The target is a DUF1918 domain-containing protein from Actinomycetota.

Target sequence, possibly a single domain: MEIGTRVEVRNNFDHEWARGFEVIEVDMVSEEPAYRVKRTADGRPLPVWFTEDSIREERRGRGMWWV

Starting nanobody, numbered sequentially along the chain: QVQLQESGGGLVQAGGSLRLSCAASGSVTSLNDAGWYRQAPGKQREFVAISLGSFLLYAGSVKGRFTISRDNAKNTVYLQMNSLEPEDTAVYYCNVYQGGTEYWGQGTQVTVSA

A model of the two together, with the target as the first chain:
Amino acid sequence: MEIGTRVEVRNNFDHEWARGFEVIEVDMVSEEPAYRVKRTADGRPLPVWFTEDSIREERRGRGMWWV
Amino acid sequence: QVQLQESGGGLVQAGGSLRLSCAASGSVTSLNDAGWYRQAPGKQREFVAISLGSFLLYAGSVKGRFTISRDNAKNTVYLQMNSLEPEDTAVYYCNVYQGGTEYWGQGTQVTVSA
């Protein structure tokens, strides 16, 4: 994923996914990519790095079409 | 301006519990975005927990032991700390994000003895 990608992130409490974030930083120092995000509504950056198992591309305009 | 005052710190033995409180005053509109950080001597300030409305994140080192919560009627954020370890010794700071600005308290000392 690249900077500017709209994403969902998974909390580490109850493992629920939350929408409304955007990638602002990518770290490739280790072999596993890590990502920092901001909340799109107000641009607030989150204070954590997300690994690939805790971040996914947001599915806009398709996944909720039928529901 | 928002002012934050932490309380509830102290000395506790390993395995014990503490509950930290962070009372917010001043121009507070909400506590939807609040968090806790800590800093041990000689170390960088470390993320502990953050609340973004109902979305909660914890540092891996405290997951399952610490719980962030809030009482909007009292303008207060809490950190329940259980199963404390000596490595949890630090000054704990609360913060609130409001209007594009992060506000910080002065911190409260937590000391966990073996």

No experiment stands behind the structures or binding outcomes described here; all are computed predictions.

## Mutant 1: D33->P + F55->L

The sequence containing D33->P + F55->L is predicted to bind more loosely than the starting design. In that design, D33 in the binder's CDR1 loop forms salt bridges with target R39 and R44, while F55 in CDR2 rests against target V9, R10, N11 and A18. The mutant cannot be placed reliably, so its contacts are unknown. Proline removes a charge and leucine removes an aromatic ring, and either loss could matter.

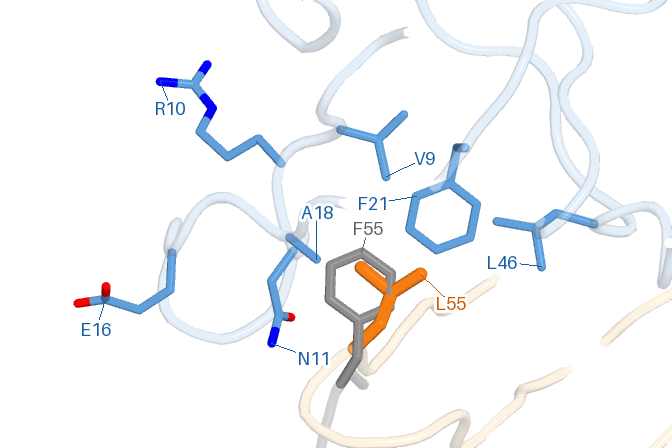
F55->L is shown with the old side chain in gray, the new one in orange, and target residues including V9, R10, N11 and A18 in blue. Only one of the repeated predictions is pictured each time, with dashes for its possible hydrogen bonds; the discussion ignores those that don't recur across predictions.

## Mutant 2: F55->S

Predicted binding by the F55->S variant trails that of the starting design. Again there is no trustworthy model of the complex. Serine is small and polar, so it probably leaves bare the patch around target V9 and A18 that phenylalanine covers.

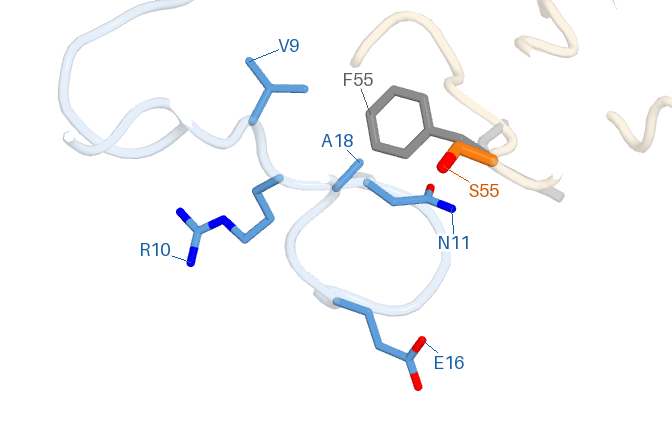
F55->S is shown beside target V9, R10, N11, E16 and A18.

## Mutant 3: F55->W

Against the starting design, F55->W likely wins on binding. Tryptophan keeps the contacts of phenylalanine and also reaches target E16, L46 and F50. Its indole ring carries an NH donor, which phenylalanine lacks, and a hydrogen bond to the backbone of target E16 appears. Nearby, binder L57 gains contact with target N12 and V48. Wider coverage with a polar anchor plausibly explains the gain, and this becomes the best design so far.

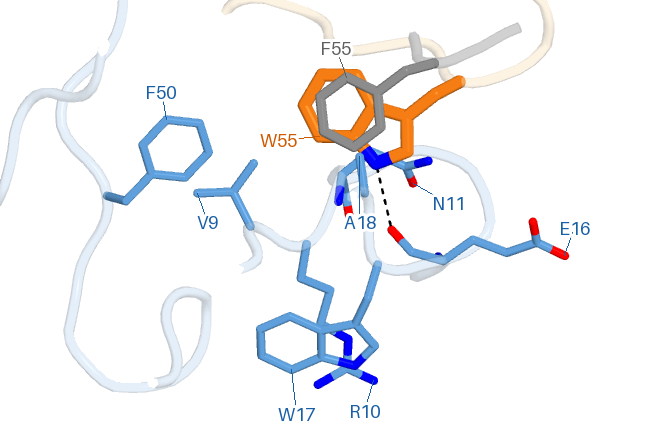
F55->W is shown among target V9, R10, N11, E16, A18 and F50.

## Mutant 4: W55->Y

The sequence containing W55->Y is predicted to bind far more loosely than the best design so far. Tyrosine retains only target V9, N11 and A18, and the hydrogen bond to target E16 disappears. It too is aromatic and can donate a hydrogen bond, so the result suggests that ring shape and donor placement matter here.

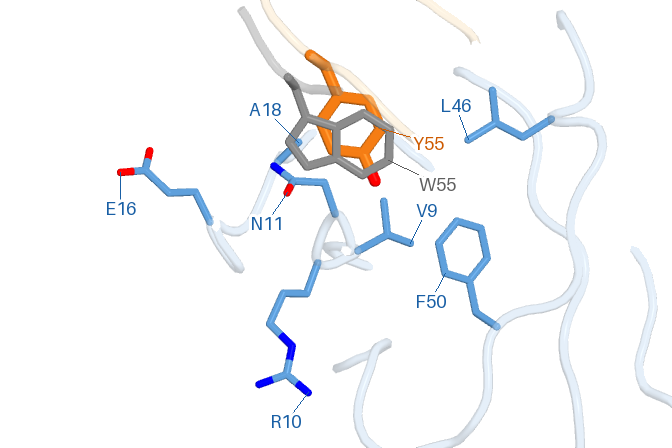
W55->Y is shown near target V9, N11, E16, A18, L46 and F50.

## Mutant 5: L56->N + N95->W

Modelled binding by the L56->N + N95->W variant falls behind that of the best design so far. In CDR2, asparagine still touches target F13, as leucine does. In CDR3, W95 lies against target R44, which N95 only grazes, and binder E102 gains a salt bridge to that arginine. However, binder L52 loses target F21 and binder L57 loses target N12. A polar amide may suit the F13 ring poorly, but the two changes cannot be judged separately.

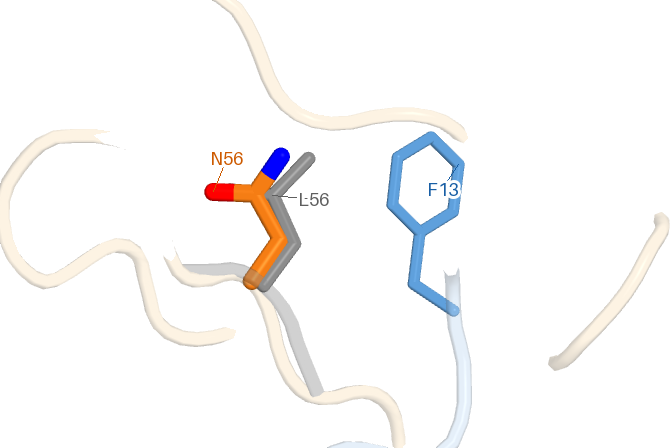
L56->N is shown next to target F13.

## Mutant 6: D33->S

Against the best design so far, D33->S likely loses on binding. Binder D33 forms a salt bridge with target R39 but also sits near the negative charge of target D42. Serine removes both interactions and hydrogen bonds to target R44, while some packing is lost elsewhere, including binder I50 on target P47. The salt bridge seems to be worth the nearby repulsion.

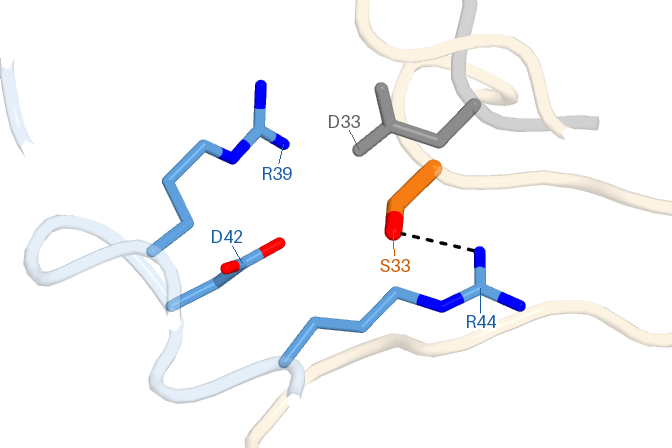
D33->S is shown with target R39, D42 and R44.

## Mutant 7: W55->L + L56->T

With W55->L + L56->T, the binder is expected to hold the target more loosely than the best design so far. L55 touches target V9, N11, A18 and F21, but its side chain cannot hydrogen bond to E16. T56 trades packing against target F13 for a backbone hydrogen bond to target N11. Both changes reduce nonpolar surface, and both may contribute.

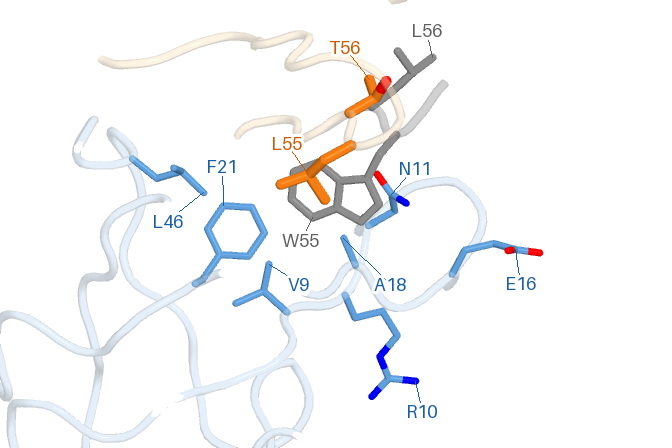
W55->L + L56->T is shown near target V9, N11, E16, A18 and F21.

## Mutant 8: W55->F + L57->F

Computed binding by the W55->F + L57->F variant trails that of the best design so far. In CDR2, F57 meets the same target residues as leucine: N11, N12, V48 and F50. F55 returns to its original, smaller footprint. Mutant 3 has already compared these two residues at position 55, making the loss of tryptophan the likelier cause.

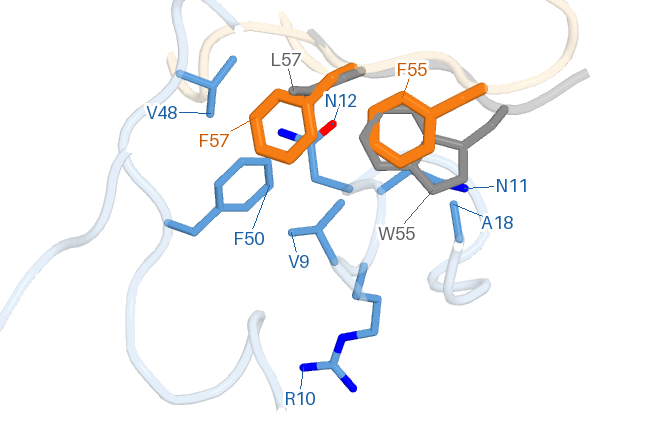
W55->F + L57->F is shown with target V9, N11, N12, A18, V48 and F50.

## Mutant 9: L52->Q + Y97->K

Against the best design so far, L52->Q + Y97->K likely loses on binding by a wide margin. Beforehand, L52 in CDR2 touches target F21, and Y97 in CDR3 lies against target D42 and R44. The mutant has no dependable docked structure. Replacing a ring with a positive charge beside an arginine could be costly, but there are no contacts to confirm this or to clear glutamine of blame.

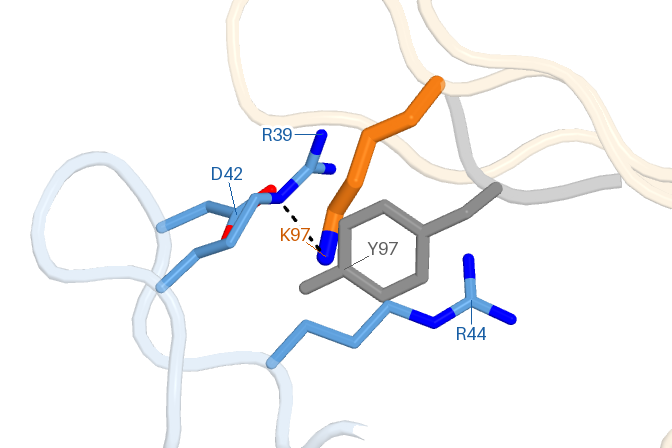
Y97->K is shown near target R39, D42 and R44.

## Mutant 10: W55->F + Y97->W

The sequence containing W55->F + Y97->W is predicted to bind less tightly than the best design so far. W97 stays against target R44 and forms a hydrogen bond to target D42. F55 gives up target E16, L46 and F50, and binder L57 loses target N12 and V48. Whatever W97 offers, it apparently cannot make up for losing W55.

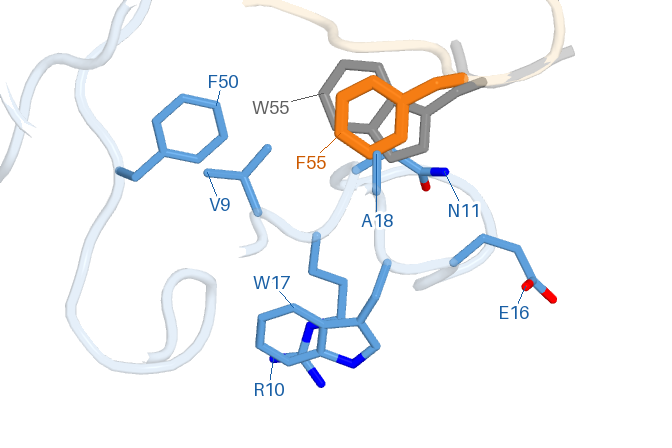
W55->F is shown among target V9, R10, N11, E16, A18 and F50.

## Mutant 11: L56->A

Predicted binding by the L56->A variant falls short of that of the best design so far. Leucine rests on target F13, whereas alanine only brushes F13 and N11. Its neighbours also suffer: W55 loses target R10 and F50, and L57 loses target N12. Leucine may therefore both cover the aromatic ring and help seat this stretch of CDR2.

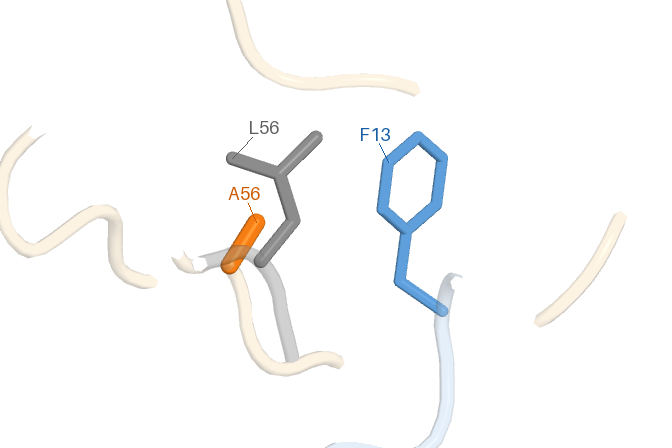
L56->A is shown beside target F13.

## Mutant 12: L52->N + L57->V

Against the best design so far, L52->N + L57->V likely ties on binding. N52 exchanges contact with target F21 for a hydrogen bond to target R39. The shorter V57 keeps target N11 and V48 but loses N12 and F50, while other binder residues pick up contacts with target R44 and L46. Gains and losses may cancel, and neither change is kept.

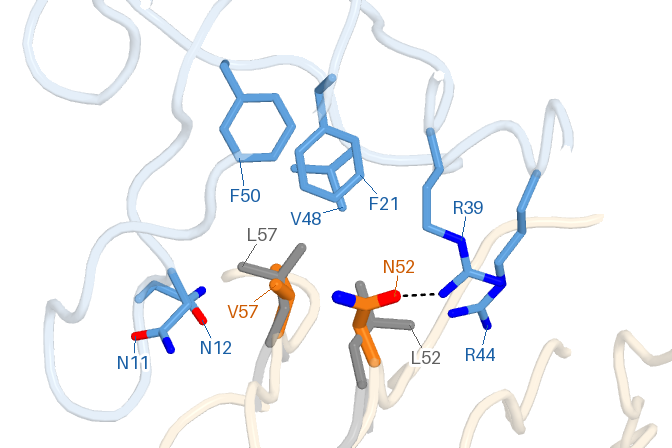
L52->N + L57->V is shown with target N11, N12, F21, R39, V48 and F50.

## Mutant 13: L57->I + Y97->W

The sequence containing L57->I + Y97->W is predicted to bind about as tightly as the best design so far. Isoleucine preserves the contacts of leucine except for target N12, and W97 again hydrogen bonds to target D42. The two effects may be small or may offset each other. This mutant is not carried forward.

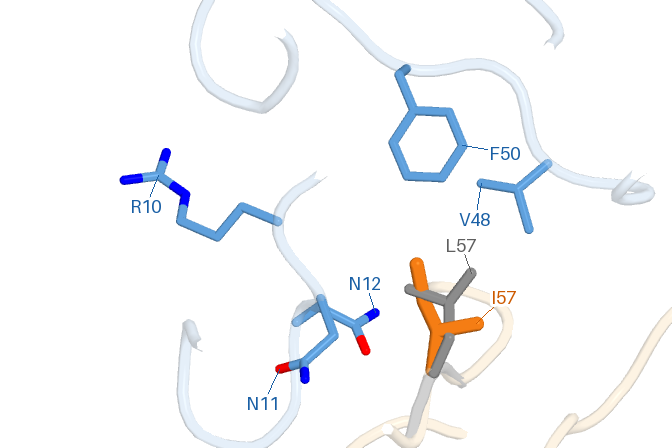
L57->I is shown near target R10, N11, N12, V48 and F50.

## Mutant 14: L57->T + Y97->W

Modelled binding by the L57->T + Y97->W variant surpasses that of the best design so far. Threonine stays on target N11 and gives up V48 and F50, but hydrogen bonds to both the backbone and side chain of target N12. W97 makes the same contacts as in mutant 13, which differs only at position 57. That comparison favors threonine over isoleucine, probably because its hydroxyl suits the polar groups of N12. Both changes are carried forward, joining W55.

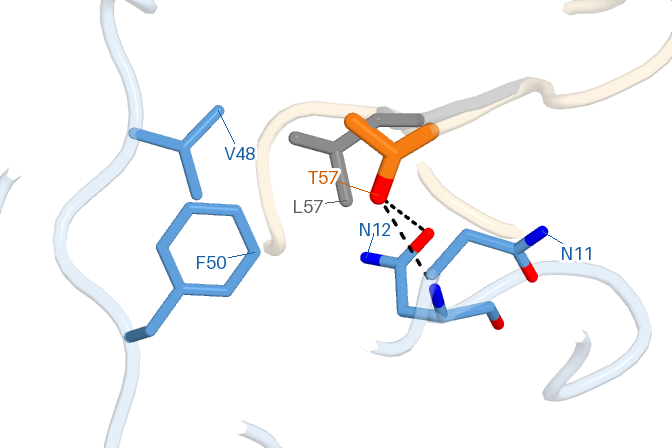
L57->T is shown with target N11, N12, V48 and F50.

## Mutant 15: W55->Y + Y58->V

Against the best design so far, W55->Y + Y58->V likely loses heavily on binding. Before the change, W55 anchors to target E16, while Y58 in CDR2 lies on target F13 and hydrogen bonds through its backbone to target N12. The mutant's placement is too uncertain to assign contacts. W55->Y alone is very damaging in mutant 4, so the cost of valine remains unclear.

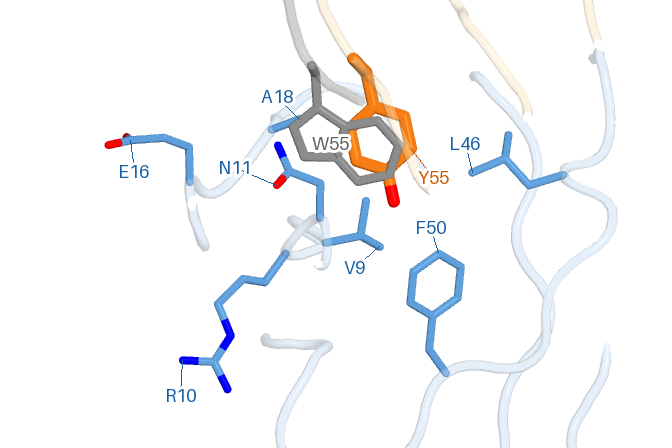
W55->Y is shown beside target V9, N11, E16, A18, L46 and F50.

## Mutant 16: Y58->F + E102->F

The sequence containing Y58->F + E102->F is predicted to bind more tightly than the best design so far. F58 keeps the contacts with target N12 and F13, so the tyrosine hydroxyl looks dispensable. In CDR3, E102 has no consistent partner, whereas F102 settles against target R44 and P45. Binder L52 also gains target R44, and W97 gains packing against target D42 and G43. Aromatic rings pack well on arginine and proline, which points to F102, although the pair is tested together. Both changes are kept.

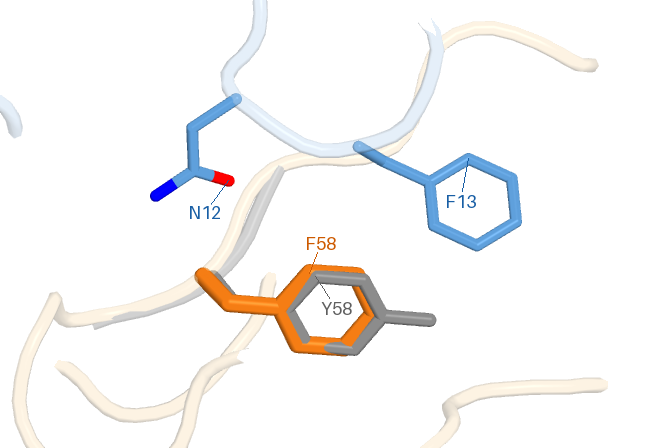
Y58->F is shown next to target N12 and F13.

## Mutant 17: F102->V

Computed binding by the F102->V variant trails that of the best design so far. Valine makes no lasting contact where phenylalanine covers target R44 and P45. Hydrogen bonds from binder W97 to target D42 and from binder K63 to target N12 also disappear. Hydrophobicity alone seems insufficient at position 102, which probably needs the reach and flat face of a ring.

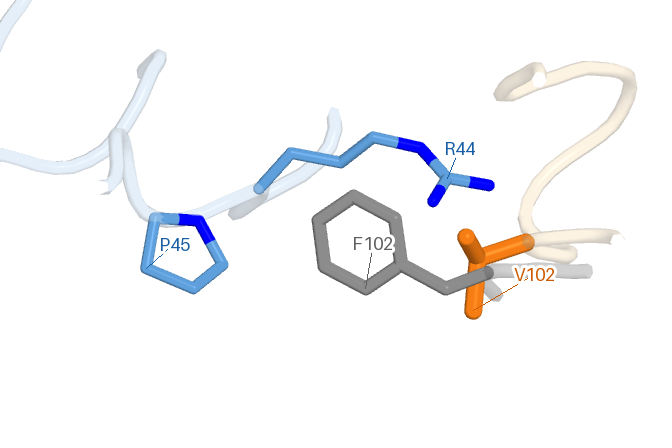
F102->V is shown with target R44 and P45.

## The final design

The best design overall is mutant 16, which carries F55->W + L57->T + Y58->F + Y97->W + E102->F and is predicted to bind far better than the start.

Final sequence: QVQLQESGGGLVQAGGSLRLSCAASGSVTSLNDAGWYRQAPGKQREFVAISLGSWLTFAGSVKGRFTISRDNAKNTVYLQMNSLEPEDTAVYYCNVWQGGTFYWGQGTQVTVSA

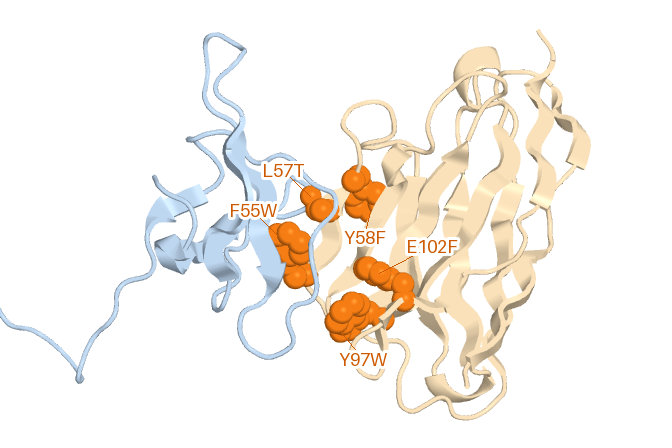
The whole final complex is shown with the target in pale blue, the binder in pale orange, and side chains that differ from the start as orange spheres.

## What this target wants from a binder

The predictions favor an interface built around CDR2, with tryptophan at binder position 55 covering the patch around target V9 and A18 and hydrogen bonding to the E16 backbone. They favor leucine at 56 against target F13, and threonine at 57 to hydrogen bond with target N12. At 58, phenylalanine and tyrosine make the same contacts.

Around target R39 to P45, the models favor aspartate at binder position 33 for its salt bridge, and aromatic rings at 97 and 102 against target R44, though tryptophan is never compared alone with tyrosine at 97. Binder L52 adds packing, and framework Y37 and F47, with I50 in CDR2, cover target P47; those last three are untested.

The predictions argue against replacing W55 with a smaller side chain, even an aromatic one, removing the charge at 33, or shortening the side chains at 56 and 102. Polar residues at 56, and glutamine at 52 with lysine at 97, also fare poorly, but that evidence comes only from paired changes.